The target was the chloroplastic ATP synthase epsilon chain from Pavlovaceae.

Target sequence: MILSVIIIAPDRTFWQTEAEEAILPTTTGQIGILTGHAPLLASLDIGVLRVKSNGKWFPLVVIEGFAEVSDNKLTVVVNAAEQGSSINFDEAKSDLEKIPQISDESKSPKEKLSAIKLVKKIRARALAAELSLAIK

Starting binder sequence: QSEENKEIMKRILEKGMDQWIKALRAEVEVDEETIKELLREMLSPFVDEETFEEIYDIALEAVDKENQ

This is the structural model for those sequences.
């Protein structure tokens, strides 16, 4: 059996494919999804979603959302997504140098959350780009 | 197509917003008003204010019930 994967953003279907496996960046940790997986609803953190299709892993940066698994369908709904292969690794790695300034003492709760989200995005983009270079 | 994707998102949000409330509570020390505001901003592309309020109230009740 094969897993049917669809990744949806508010304004478009980002990607639709058939896959052997997906690894979800859930808010409680990484979860691997194979065919035959029990029904699942998980909240997605800002991170790297990995989809294995035709024997190859495709890393994507996802910006907050949900994943639903039912009947060998994985439906991913996120605010935004970005393919790792489209990310310039040198630029993403350079952005990691900004983290100390971003993660410095935010004063308000909202500013703290914004900083946490930005740090997660910078790290996810660097990881996704690195994985895309390794998967050739 | 956009309308169809918004409906899919609404269905999933109705089932899963309590997970995001719990996740935000666990990740940062923020008050509940800030959590609600952040969720409103995140979800505004997908649902109108009335729908957001309904889904949020249901999700919050579910989370509080677990804590009993």
């Amino acid at each position: 059996m094969i897993l049917s994967v669809i990744i949806i953003a508010p304004d478009r279907t980002f990607w639709q494919t058939e896959a052997e496996e997906a690894i979800l960046p859930t808010t409680t940790g990484q979860i691997g999804i194979l065919t035959g997986h029990a029904p699942l609803l998980a909240s997605l953190d800002i991170g790297v979603l990995r989809v294995k299709s035709n024997g190859k892993w495709f890393p994507l940066v996802v910006i907050e959302g949900f994943a639903e698994v039912s009947d060998n369908k994985l439906t991913v709904v996120v605010n935004a997504a970005e393919q790792g292969s489209s990310i310039n690794f040198d630029e993403a790695k350079s952005d990691l140098e900004k983290i100390p300034q971003i993660s410095d003492e935010s004063k308000s709760p909202k500013e703290k959350l914004s900083a946490i989200k930005l740090v997660k995005k910078i790290r996810a983009r660097a990881l996704a780009a690195e994985l895309s270079l390794a998967i050739k | 197509q956009s309308e169809e994707n918004k409906e899919i998102m609404k269905r999933i949000l109705e089932k899963g917003m309590d997970q995001w409330i719990k996740a935000l509570r666990a990740e940062v020390e923020v008050d509940e008003e800030t959590i609600k505001e952040l969720l409103r901003e995140m979800l505004s592309p997908f649902v109108d204010e009335e729908t957001f309020e309904e889904i949020y109230d249901i999700a919050l009740e579910a989370v509080d019930k677990e804590n009993q």

All structures and outcomes were computed predictions, and none was measured in a laboratory.

With Lys15 to Arg, in the binder's first helix, the predicted hold on the target tightened. Arginine kept lysine's salt bridge to target Glu68 and also packed against target Leu41, probably helped by its longer reach. Binder Ser2 and Asn5 gained hydrogen bonds to the target backbone at Pro10 and Ala9, respectively. This design became the running best.

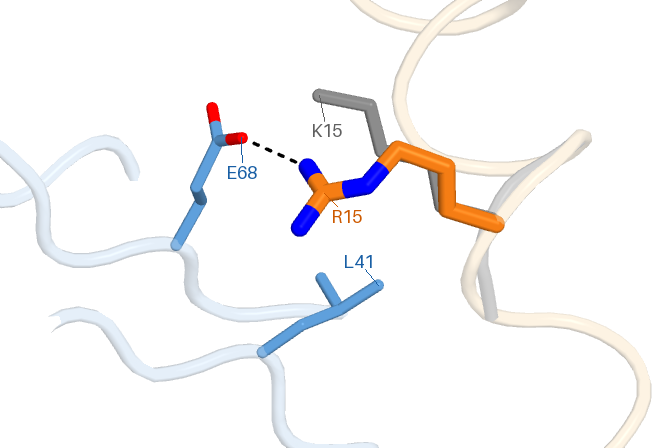
Lys15 to Arg is shown with target Leu41 and Glu68, with the old side chain gray, the new one orange and target residues blue. Dashes in these pictures mark polar contacts in a single prediction; the text goes by what most predictions agree on, which may be fewer bonds.

For Arg11 to Ala together with Glu27 to Ile, both in the first helix, the model indicated impaired binding. Arg11 had formed a salt bridge with target Glu68, and Glu27 with target Lys120, although Glu27 also lay near the like charge of target Asp45. The variant could not be placed reliably. Losing either bridge may have mattered, but the two effects could not be separated.

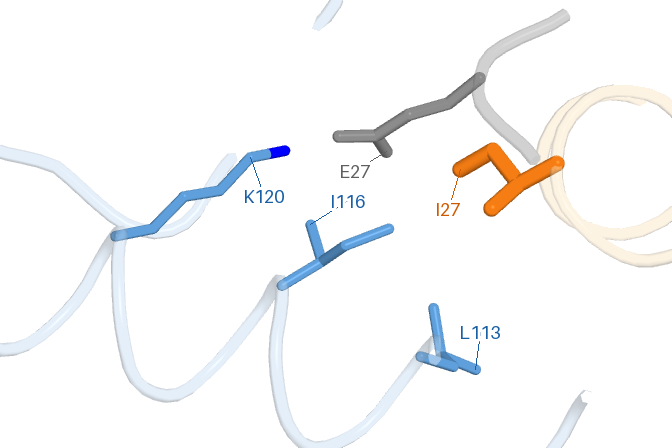
Glu27 to Ile is shown with target Leu113, Ile116 and Lys120.

As a result of Ile8 to Lys, in the first helix, predicted affinity decreased. The binder's isoleucine had rested against the target's own Ile8, a strand residue, whereas lysine found no lasting partner. The hydrogen bonds from binder Ser2 and Asn5 to the target backbone also disappeared. A flexible, charged side chain seemed poorly suited to this nonpolar spot.

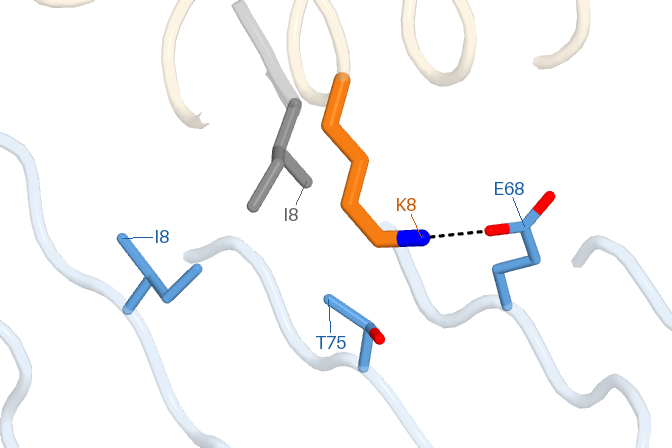
Binder Ile8 to Lys is shown with target Ile8, Glu68 and Thr75.

For the Asn5 to Glu variant, predicted binding deteriorated sharply. Near the start of the first helix, Asn5 had touched target Ile8 and hydrogen-bonded to the backbone of target Ala9 and Arg12. The variant yielded no dependable arrangement. Glutamate is longer and its carboxylate cannot donate hydrogen bonds, so it probably could not replace the amide.

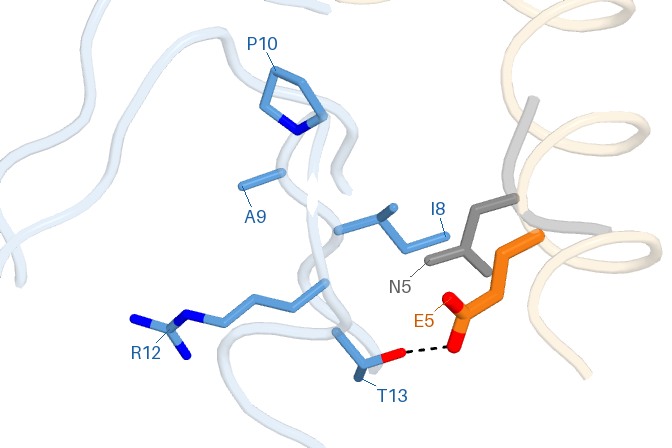
Asn5 to Glu is shown with target Ile8, Ala9, Pro10, Arg12 and Thr13.

With Met42 to Arg, in the second helix, the modelled hold was essentially unchanged. Arginine still lay against target Glu64 and added a salt bridge to it. However, the backbone hydrogen bond to target Asn79 was lost, as were binder Trp20's contacts with target Thr27 and Ser43. The gains and losses may have cancelled, and Met42 was kept.

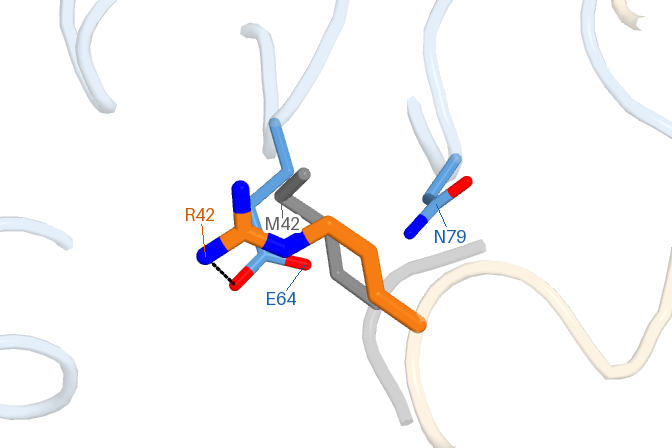
Met42 to Arg is shown with target Glu64 and Asn79.

The model's output for Arg15 to Ile was severely impaired binding. Arginine had engaged target Leu41 and Glu68, whereas the isoleucine variant had no trustworthy placement. A shorter, uncharged side chain could not supply the salt bridge, which probably contributed.

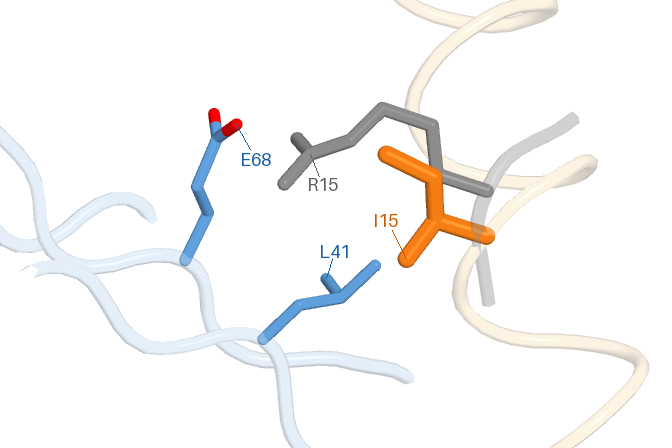
Arg15 to Ile, laid onto the earlier design's pose, is shown with target Leu41 and Glu68.

As a result of Gln19 to Ala, in the first helix, computed affinity fell. Glutamine had hydrogen-bonded to the backbone of target Leu41 and Ser43, but alanine only grazed Ser43. Binder Arg15 also lost its contact with Leu41. Alanine appeared too short to engage this strand.

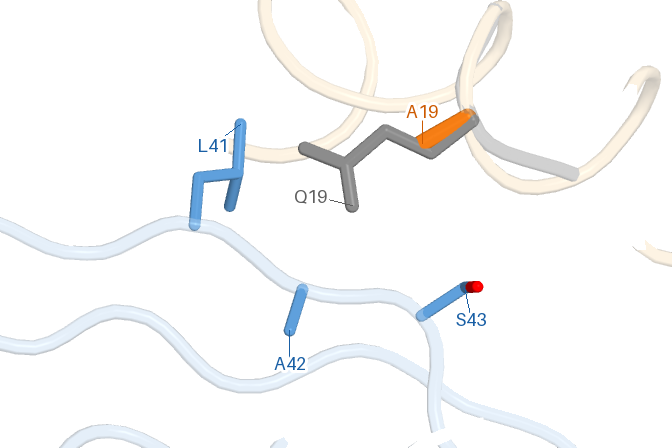
Gln19 to Ala is shown with target Leu41, Ala42 and Ser43.

For the Arg15 to Ala variant, predicted binding worsened. Alanine gave up the bridge to target Glu68 and scarcely reached target Leu41, again suggesting a need for a long, positive side chain. The contacts did not explain why alanine cost less than isoleucine.

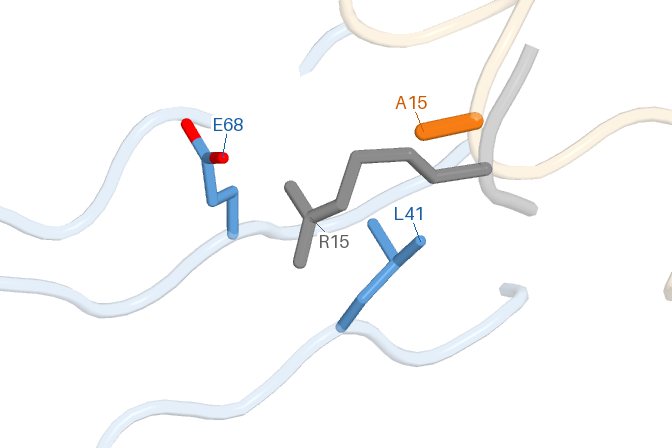
Arg15 to Ala is shown with target Leu41 and Glu68.

With Leu43 to Gln, in the second helix, the predicted hold stayed about the same. Neither side chain made sustained contact with the target, which probably explained the tolerance. The mutation was not carried forward.

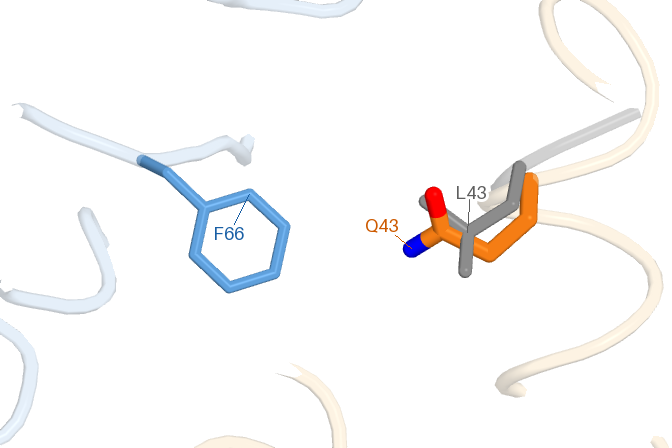
Leu43 to Gln is shown with target Phe66.

For Ile8 to Gln combined with Phe46 to Leu, the model reported greatly impaired binding. Binder Ile8 had contacted target Ile8, while Phe46, in the second helix, had covered target Pro10, Val77 and Asn79. No reliable complex emerged. One mutation added polarity and the other removed an aromatic ring, so both could have weakened nonpolar packing, but this round isolated neither.

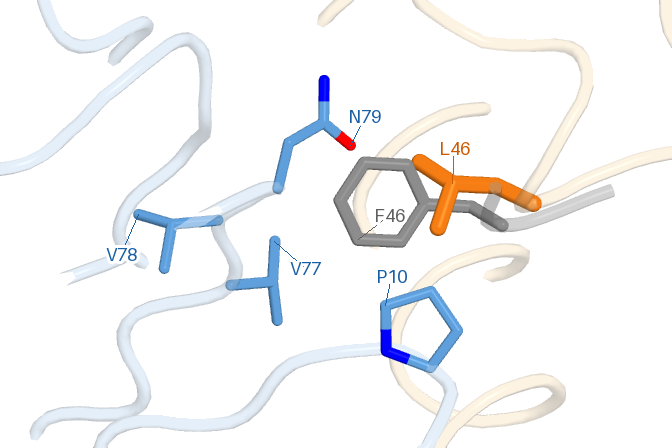
Phe46 to Leu is shown with target Pro10, Val77, Val78 and Asn79.

After Gln19 to Met, predicted affinity held roughly steady. Methionine exchanged the hydrogen bonds to the backbone of target Leu41 and Ser43 for packing against Leu41 and Ala42. A flexible side chain of similar length could apparently compensate for those bonds. The running best retained glutamine.

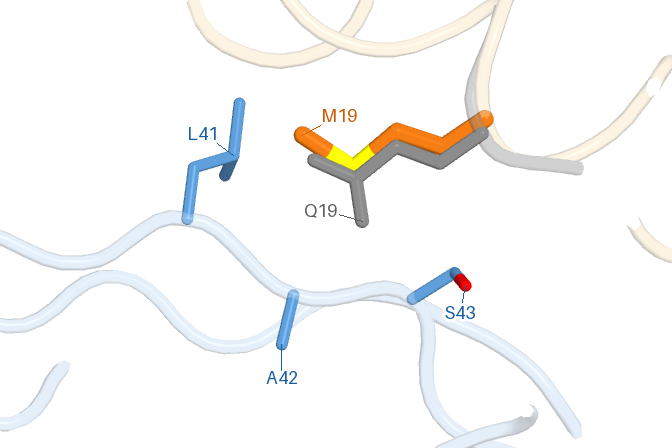
Gln19 to Met is shown with target Leu41, Ala42 and Ser43.

For the Gln19 to His variant, modelled binding deteriorated. Histidine touched target Leu41 but reproduced neither glutamine's hydrogen bonds nor methionine's contact with target Ala42. Binder Trp20 also lost contact with target Thr27. The rigid ring may have followed the strand less well than a flexible chain.

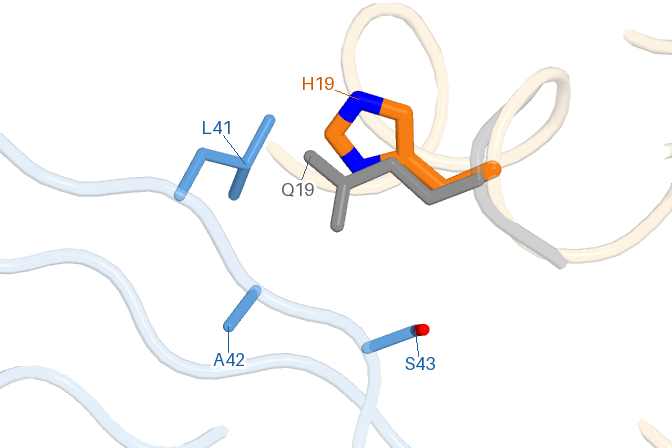
Gln19 to His is shown with target Leu41, Ala42 and Ser43.

With Ile12 to Leu, in the first helix, the predicted hold tightened greatly. Leucine preserved the packing against target Phe66 and Glu68 and extended it to target Leu41 and Val77. Because the two residues are isomers, the gain probably came from shape: leucine branches farther from the backbone and may have filled this largely nonpolar strand surface better. This design became the running best.

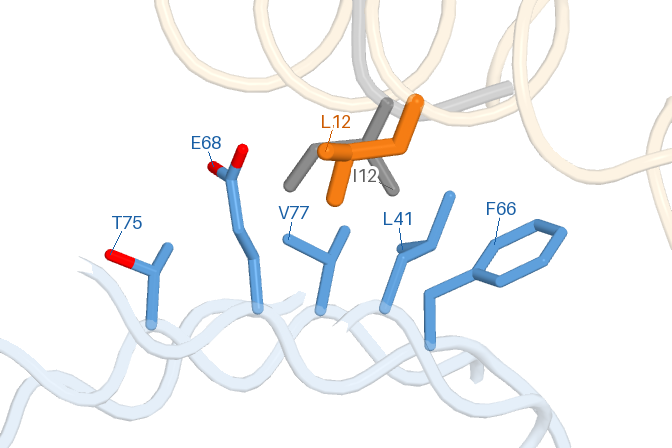
Ile12 to Leu is shown with target Leu41, Phe66, Glu68, Thr75 and Val77.

The model's output for Leu38 to Ile, in the second helix, was essentially unaltered binding. Isoleucine stayed against Leu113 on the target's helix but lost the contact with target Lys110, suggesting that the latter was dispensable. The mutation was not adopted.

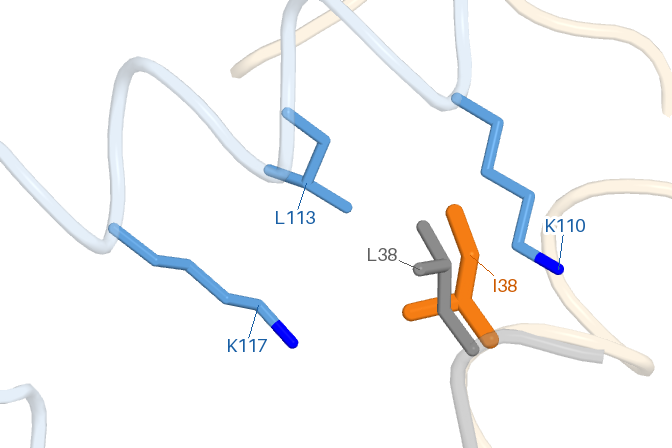
Leu38 to Ile is shown with target Lys110, Leu113 and Lys117.

Following Gln1 to Asn, at the binder's N terminus, computed affinity was about the same. The shorter amide lost the hydrogen bond to target Thr13, which apparently contributed little. Gln1 remained in the running best.

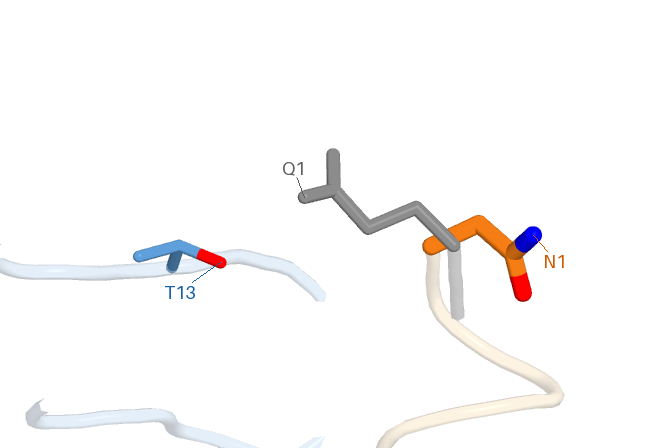
Gln1 to Asn is shown with target Thr13.

For the variant combining Val28 to Phe and Leu38 to Met, predicted binding improved. In the loop after the binder's first helix, valine had touched only target Leu113, whereas phenylalanine also reached target Ile116. Met38 kept the contact with Leu113 but not with target Lys110, and binder Val30 lost its contact with target Pro109. Broader nonpolar coverage of the target's helix was a plausible cause, although neither mutation was tried alone. Both were carried forward.

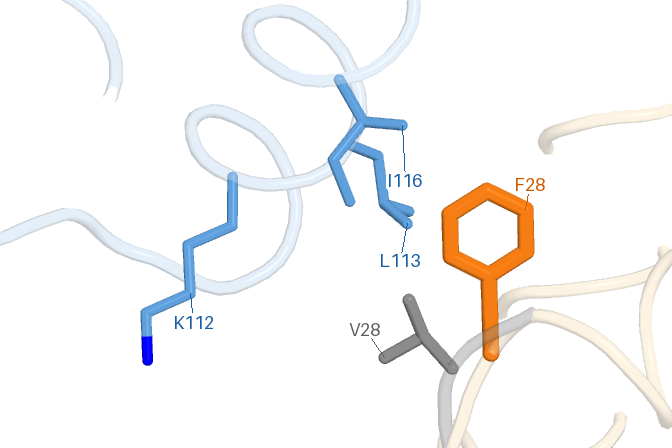
Val28 to Phe is shown with target Lys112, Leu113 and Ile116.

This design was the overall best, carrying Ile12 to Leu, Lys15 to Arg, Val28 to Phe and Leu38 to Met. It was predicted to bind far better than the starting design, and its interface was modelled with confidence.

Final binder sequence: QSEENKEIMKRLLERGMDQWIKALRAEFEVDEETIKEMLREMLSPFVDEETFEEIYDIALEAVDKENQ

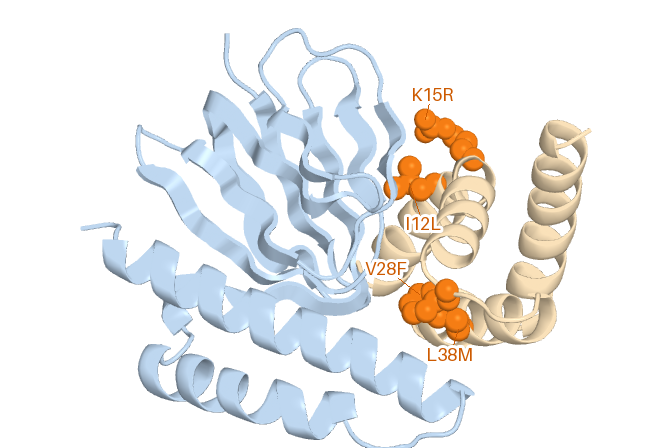
The whole final complex is shown with the target pale blue, the binder pale orange and side chains that differ from the start as orange spheres.

The predictions favored a binder that laid nonpolar side chains across the target's strands and flanked them with specific polar contacts. Binder position 12 was best served by leucine against target Leu41, Phe66 and Val77, and position 15 by arginine pairing with target Glu68. Position 5 favored asparagine beside the target backbone, position 8 a nonpolar residue, and position 19 a long, flexible glutamine or methionine. Phe28 and Met38 were favored as a pair against target Leu113 and Ile116. Binder Trp20 and Phe46 made broad contacts, and Glu27 paired with target Lys120, but their individual contributions were not established.

The predictions argued against glutamate at binder position 5, lysine at 8, short uncharged residues at 15, and alanine or histidine at 19. They also disfavored removing the charges at 11 and 27 together, or combining Gln8 with Leu46. Positions 1, 42 and 43 tolerated the mutations tried, and an added salt bridge at 42 brought no predicted gain.